User: The target is a STAS domain protein from Methanoregulaceae: MSTILQVVEERRGVVPVLFLKGRMDATTSPEAEAHINRLIDAGEHQLVVDLSGLEYISSAGLRVLLAGLKRLKQCGGTMKLSALGPEIRKVFDIAGFNRLFAIHGSLDEALGAGPAT

The starting nanobody is: EVQLVESGGGVVQPGGSLRLSCAASGFTLSKYNMEWVRQAPGKGPEWVSSIFPLEDYILYADSVKGRFTISRDNSKNTLYLQMNSLRPEDTALYYCARGGNLENLHSGKPPTYSSQGTLVTVSS

In silico complex, binder last:
Amino acid sequence: MSTILQVVEERRGVVPVLFLKGRMDATTSPEAEAHINRLIDAGEHQLVVDLSGLEYISSAGLRVLLAGLKRLKQCGGTMKLSALGPEIRKVFDIAGFNRLFAIHGSLDEALGAGPAT
Amino acid sequence: EVQLVESGGGVVQPGGSLRLSCAASGFTLSKYNMEWVRQAPGKGPEWVSSIFPLEDYILYADSVKGRFTISRDNSKNTLYLQMNSLRPEDTALYYCARGGNLENLHSGKPPTYSSQGTLVTVSS
């Protein structure tokens, strides 16, 4: 497999959602970082990152997610993660990221059971 | 052999300070997520603080935020917890724990190690 990452941005109500598909490693992580930073620079305080299509994440990828979380926390917001597959969950367990992030089993759960109050 | 040896505990009055140390051997401390955990008499373990080698990101439990500071000295392979403004409810056995190795994220089960701890008693 080539080192390809697809980053797809959508909105669900007022919340931006980034879908990461493929591999998030030292070569591909800068693209994801750029998307996250653009959203934060544009004033977004809440971000959901859907990982259902993520096949692999390295320490470089983890650093990008952590840096984004730190920036969002600094402006009073947060980053939620959704739909971690089994292999990514193992990596997060090893890294201790379960303490850091609000991790949800599905995108709908991360959005708070849909867009309504 | 992996070892974690805590020191620095003792008896202090409320408002006092202590600095705990956790000397690590058998592994490079800076490659791992490291944590402080405490266990008060009659209670289960309570997570206190973590330091991640990724960007030296640091987390604290709400109960200690602003009063405790975690740090590490990689040249001494030692983790620290500076505890200020101590309260009676901080009385506990404090121990350090090693989380996963971030340089080998894909190697199966995360290695987790802990030790016997050092006792902190905050009382008049």

None of these binders has been made or tested, so all structures and outcomes are predictions.

The first trial is G to K at position 100 of the binder, numbering sequentially along each chain. What is the expected binding outcome?

Reply: Binding is likely impaired relative to the start. Neither design can be placed reliably on the target, so no contact explains the drop. The start remains the parent sequence, the best design so far and the one that receives the next edit.

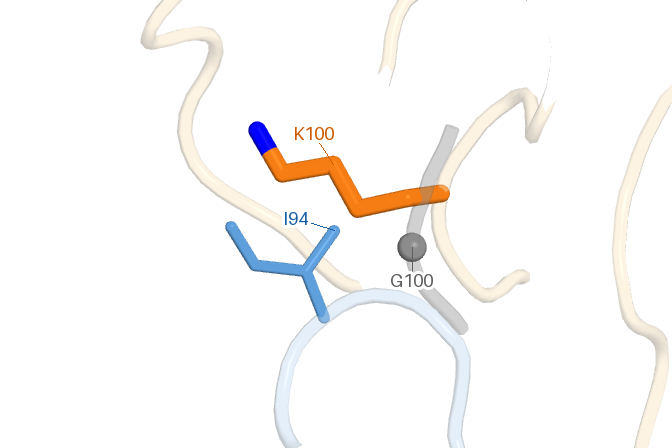
G to K at position 100, with the old residue in gray, the new one in orange and target I94 in blue. These views use one predicted model apiece and draw its polar contacts as dashes; the description keeps to bonds found in a majority of the models.

User: True or false: relative to the parent sequence, P to A at position 110 would favor binding.

Reply: False; predicted binding is about the same. Binder A110 makes no consistent contact with the target, and removing the proline ring here seems to matter little. The edit is not kept.

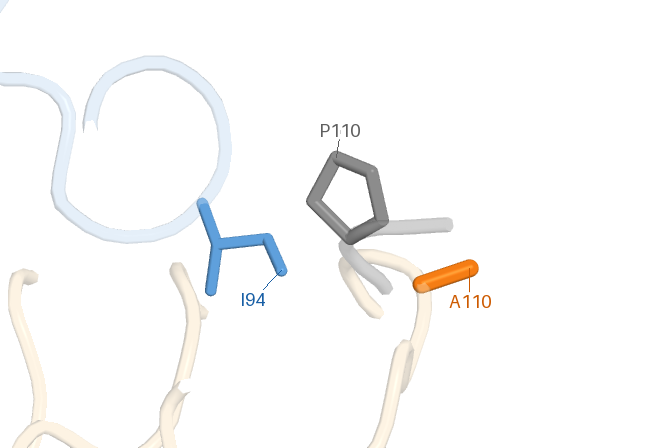
P to A at position 110, shown with target I94.

User: Does L to E at position 54 lose or gain affinity?

Reply: It is predicted to lose affinity, so L54 stays. The binder's placement is uncertain before and after. One possibility is that this position needs a nonpolar side chain, since a charged one is costly to bury.

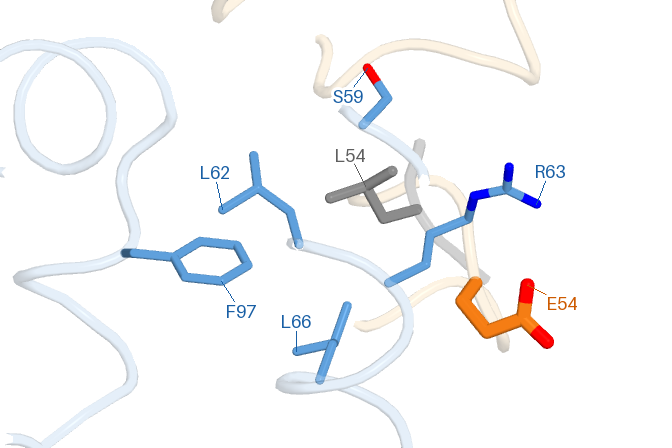
L to E at position 54, with target S59, L62, R63, L66 and F97.

User: Should N to D at position 33 be considered a downgrade from the parent sequence?

Reply: Yes, a predicted downgrade, and it is dropped. The edit keeps the shape of this CDR1 residue but trades a hydrogen bond donor for a negative charge. Without a dependable pose for either design, the cause stays open.

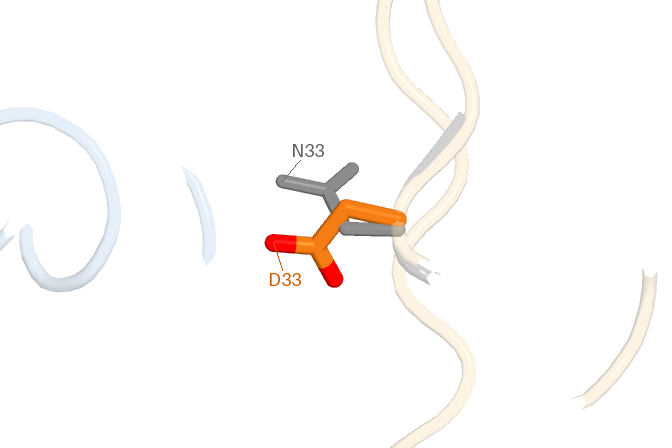
N to D at position 33, with the old binder laid onto the new pose and no target residue close enough to draw.

User: Is complex formation favored or disfavored by L to Y at position 105?

Reply: Disfavored, in the prediction. Tyrosine brings a larger ring and a polar hydroxyl into CDR3, but neither complex is defined well enough to show what they meet. The binder keeps L105.

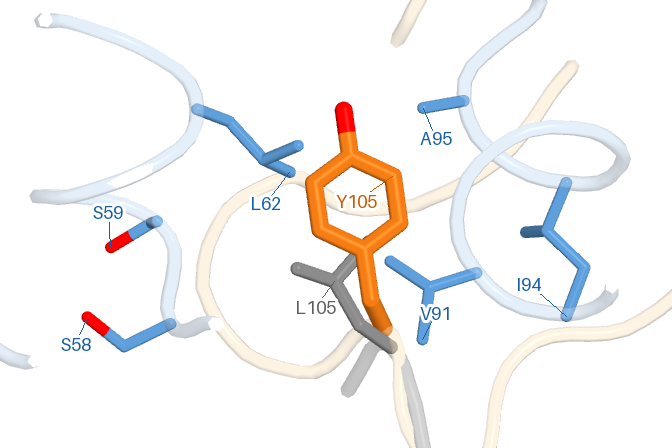
L to Y at position 105, with target S58, S59, L62, V91, I94 and A95.

User: Does L to S at position 105 cost us anything in binding?

Reply: Yes, computed binding is weaker, again with no reliable pose. Both a small polar residue and a large aromatic one fall short, which suggests that leucine's size and nonpolar character suit the position. The parent sequence stands.

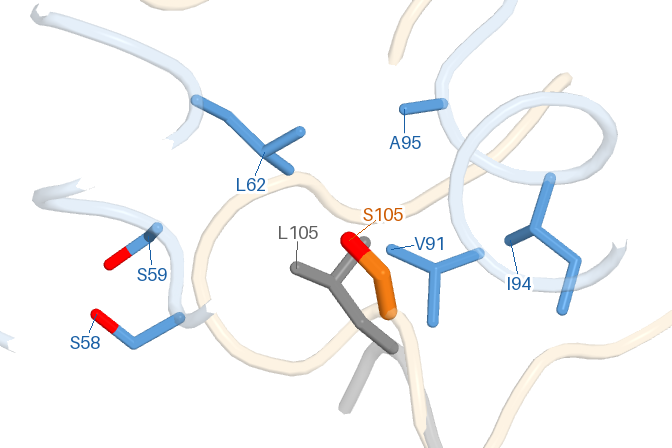
L to S at position 105, with target S58, S59, L62, V91, I94 and A95.

User: Report the expected outcome of N to A at position 33.

Reply: Binding is likely impaired, and N33 stays. The placement is too uncertain to read contacts from, but with alanine and aspartate both behind asparagine, the amide itself may be useful.

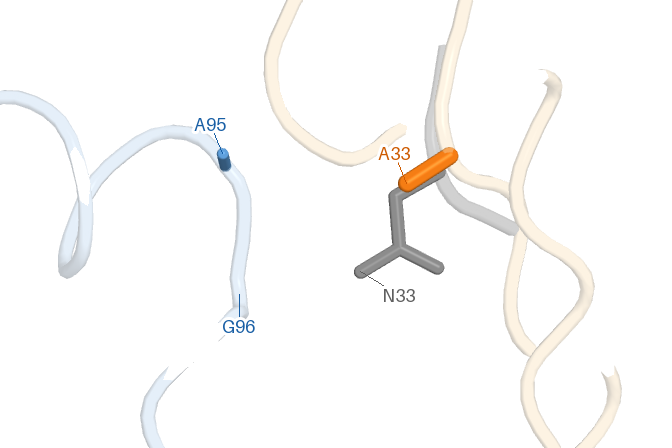
N to A at position 33, with target A95 and G96.

User: True or false: E to D at position 35 would favor binding.

Reply: False; it is expected to disfavor binding. Aspartate keeps the charge on a shorter side chain, so reach may matter at this position just after CDR1, though neither design gives a pose that could confirm it. The edit is discarded.

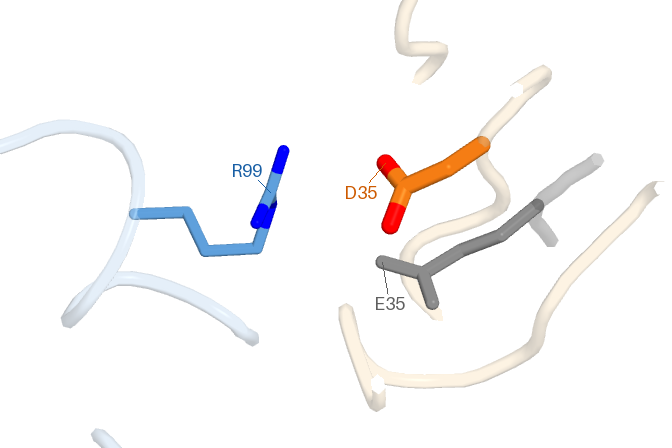
E to D at position 35, with target R99.

User: Tell me whether P to E at position 53 loses or gains affinity.

Reply: It gains predicted affinity by a large margin and becomes the parent sequence. The binder now takes a defined position on the target, yet its E53, in CDR2, makes no lasting contact there. Direct contacts therefore don't explain the gain. Proline restricts the backbone and lacks an amide hydrogen, so replacing it may let the loop adopt a shape that presents its neighbors to the target.

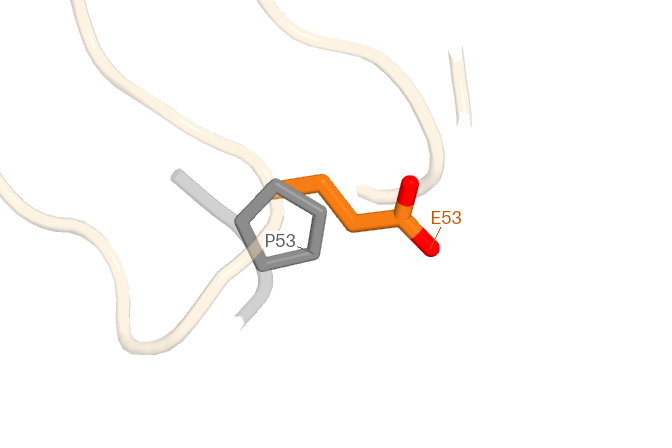
P to E at position 53, with no target residue near enough to draw.

User: Is N to S at position 101 a downgrade from this parent sequence?

Reply: No, a predicted upgrade, and it is carried forward with E53. Either residue at this CDR3 position only grazes target I94. The difference appears elsewhere, as binder E55 gains a salt bridge with target R63. The smaller serine may help indirectly, by changing how the loops settle.

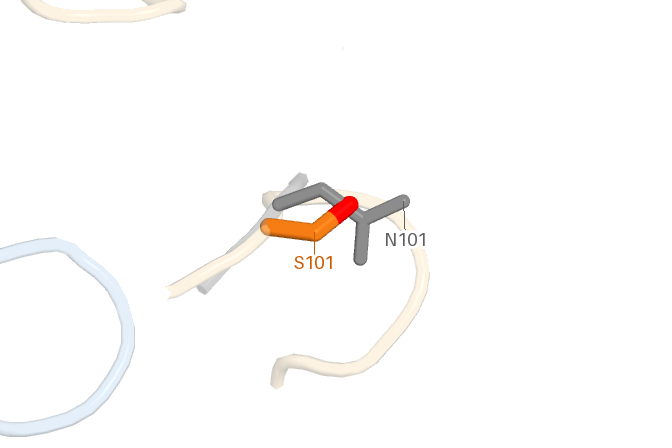
N to S at position 101, with no target residue within drawing distance.

User: Is complex formation favored or disfavored by E to G at position 55?

Reply: Strongly disfavored, as modeled. In the parent sequence, E55 pairs with target R63 and rests against target L66. With glycine, the binder no longer has a trustworthy placement. Glycine removes both the charge and the carbon chain and also loosens the backbone, any of which could contribute. E55 is retained.

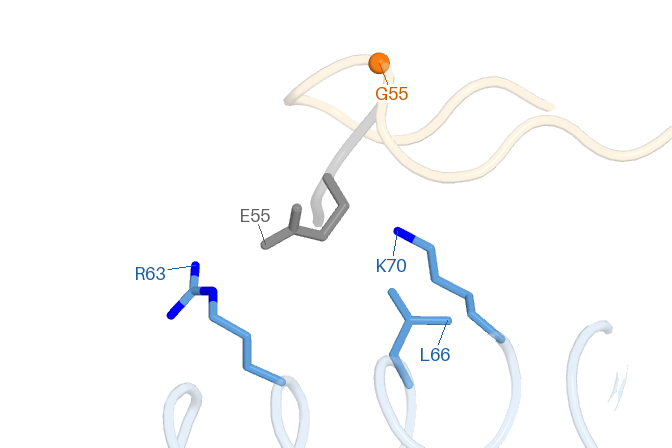
E to G at position 55, with the variant laid onto the earlier design's pose beside target R63, L66 and K70.

User: Does Y to F at position 57 cost us anything?

Reply: Yes, a great deal of predicted binding, so Y57 stays. Binder Y57 lies against target L66, K70 and L100. F57 keeps those partners and adds target L69 and K73, while binder D56 gains packing and a salt bridge with target K70, and binder L102 meets target L62. However, binder L54 loses its hold on target L62, R63 and F97. Removing the hydroxyl seems to shift CDR2 along the target helix, and the new contacts apparently cannot make up for unseating L54.

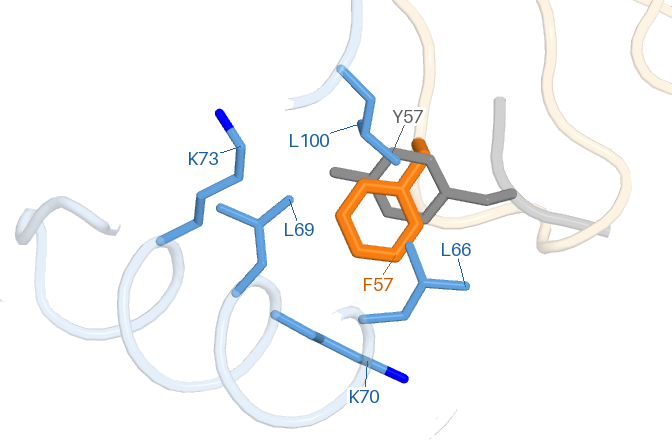
Y to F at position 57, with target L66, L69, K70, K73 and L100.

User: Give the expected binding outcome of H to F at position 106.

Reply: Likely much impaired relative to the parent sequence, which stands. Binder H106 sits against target Y56 and hydrogen bonds to the backbone of target I57. Phenylalanine still meets Y56 and also reaches target V91, but its ring has no nitrogen to make that bond. Binder K109 also comes away from target I94. The position appears to need a polar group as well as a ring.

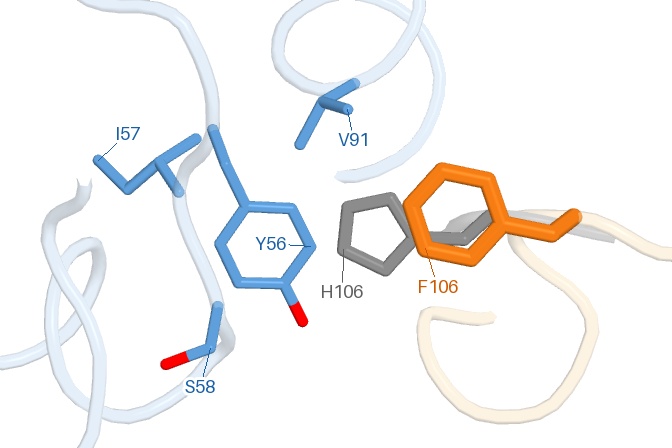
H to F at position 106, with target Y56, I57, S58 and V91.

User: True or false: L to I at position 105 would favor binding.

Reply: False; it is predicted to disfavor binding. Binder L105 nestles among target S59, L62, V91, I94 and A95. Isoleucine keeps V91 and I94 and picks up target S58, but loses the others. The salt bridge from binder E55 to target R63 also goes, as does the contact of binder K109 with target I94. Isoleucine branches closer to the backbone, so together with the tyrosine and serine results, this suggests a largely nonpolar pocket that selects for leucine's shape. L105 stays.

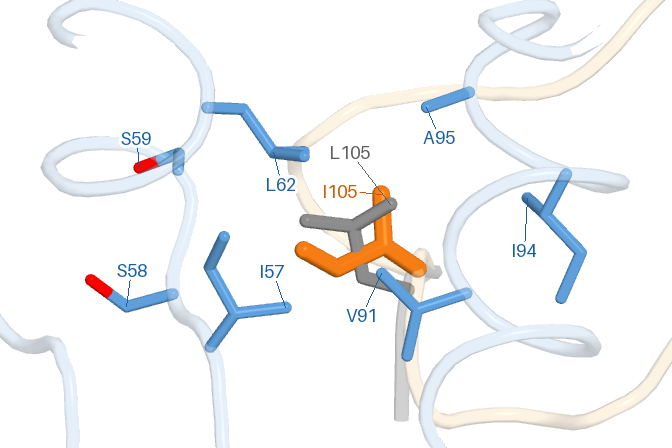
L to I at position 105, with target I57, S58, S59, L62, V91, I94 and A95.

User: Does F to L at position 52 lose or gain affinity?

Reply: It gains computed affinity and joins E53 and S101 in the parent sequence. Binder F52 contacts G96 and L100 in a target loop, whereas L52 contacts G96 and F97. Binder N33 gains a hydrogen bond to the backbone of target I94, although binder L59 leaves target R99. The smaller side chain may let this stretch of the target sit closer while keeping a nonpolar partner.

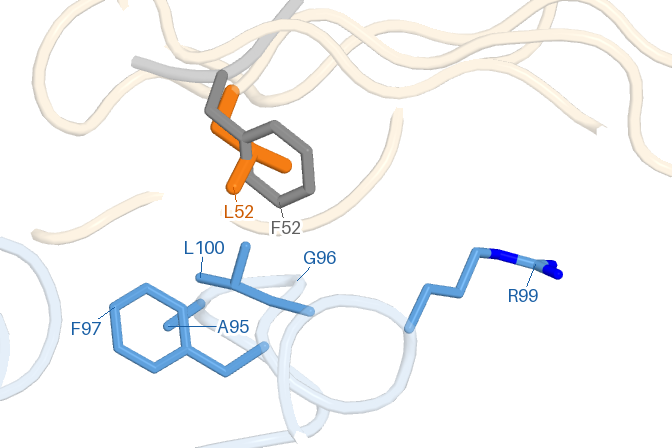
F to L at position 52, with target A95, G96, F97, R99 and L100.

User: Should H to K at position 106 count as a downgrade?

Reply: Yes, it is modeled as a downgrade and is not kept. In this parent sequence, H106 leans on target Y56 and hydrogen bonds to both that residue and the backbone of target I57. Lysine finds no stable partner. The neighboring binder L105 loses target S59, L62 and A95, while binder L59 and L102 gain contact with target R99 and A95, respectively. Phenylalanine offers a ring and lysine a polar group, but the site seems to want both, as in histidine.

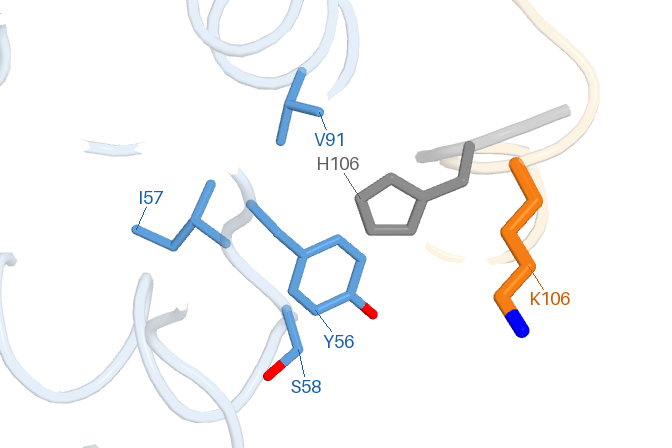
H to K at position 106, with target Y56, I57, S58 and V91.

User: Is complex formation favored or disfavored by L to Y at position 52?

Reply: Disfavored, by prediction, so L52 stays. Tyrosine hydrogen bonds to the backbone of target G96 and, like the earlier phenylalanine, lies against target G96 and L100 instead of G96 and F97. Binder L59 regains target R99, but target I94 loses both its hydrogen bond from binder N33 and its contact with binder L105. Both aromatic residues trail leucine, which suggests that a bulky ring here disturbs the fit around I94.

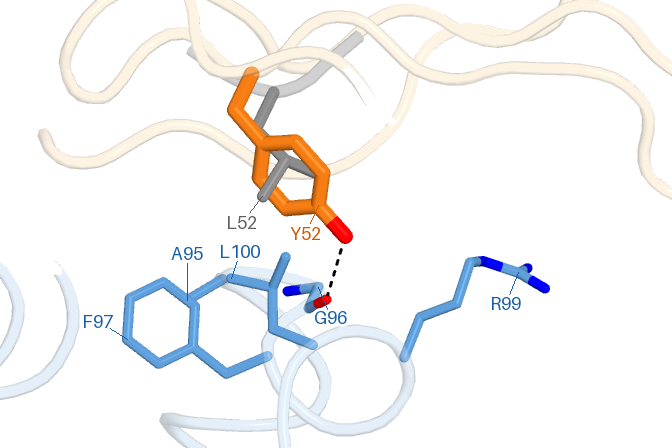
L to Y at position 52, with target A95, G96, F97, R99 and L100.

User: Does G to L at position 108 cost us anything in binding?

Reply: Yes, expected binding falls, and the edit is dropped. Binder G108 only brushes target I94, and leucine makes no persistent contact, so the contacts say little about why. CDR3 may need glycine's flexibility or small size here.

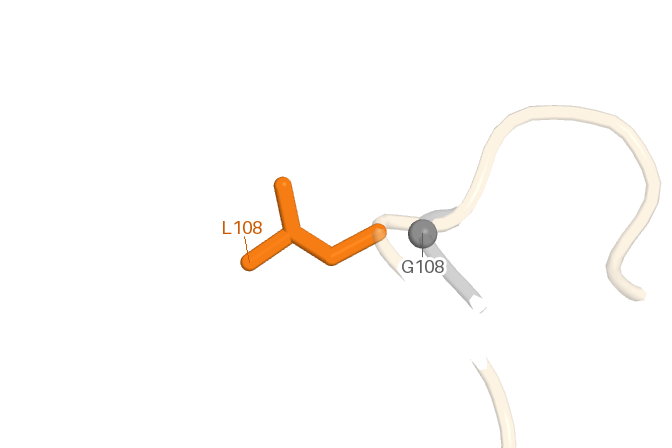
G to L at position 108, with no target residue close enough to show.

User: Which design ranks best overall, and what does this target want from a binder?

Reply: The best design combines F to L at position 52, P to E at position 53 and N to S at position 101. It is predicted to bind far better than the start, with a confidently modeled interface.

Its sequence is: EVQLVESGGGVVQPGGSLRLSCAASGFTLSKYNMEWVRQAPGKGPEWVSSILELEDYILYADSVKGRFTISRDNSKNTLYLQMNSLRPEDTALYYCARGGSLENLHSGKPPTYSSQGTLVTVSS

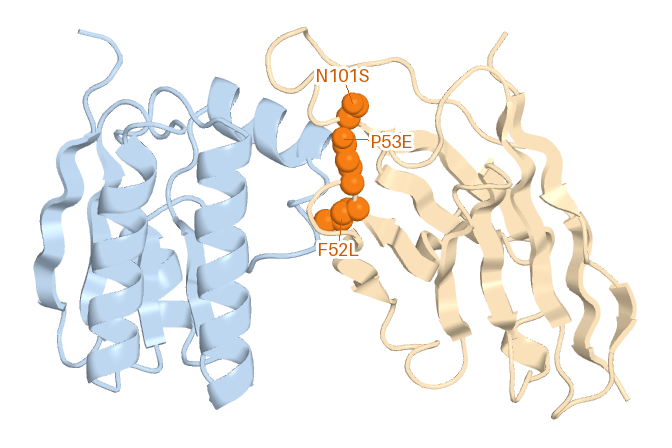
The whole final complex, with the target in pale blue, the binder in pale orange and the side chains that differ from the start as orange spheres.

The predictions favor nonpolar side chains of the right shape, supported by well-placed polar groups. In CDR2, that means leucine at 54 against target L62, R63, L66 and F97, glutamate at 55 paired with target R63, and tyrosine at 57 against target L66, K70 and L100. Leucine at 52 suits target G96 and F97, while asparagine at 33, in CDR1, bonds to the backbone of target I94 and A95.

In CDR3, they favor leucine at 105 in the pocket formed by target S59, L62, V91, I94 and A95, and histidine at 106 bonding to target Y56 and the I57 backbone. Binder W47, L59 and L102 also touch target R99, L100 and S59, respectively, and binder K109 forms a salt bridge with target D93, though no trial varies these positions.

Binder residues with little direct contact matter too: the predictions prefer glutamate to proline at 53, serine to asparagine at 101 and glutamate to aspartate at 35, and they favor keeping glycine at 100 and 108. They disfavor aromatic rings at 52, a negative charge at 54, glycine at 55 and a reshaped side chain at 105, as well as giving up the amide at 33, the hydroxyl at 57 or the polar ring at 106.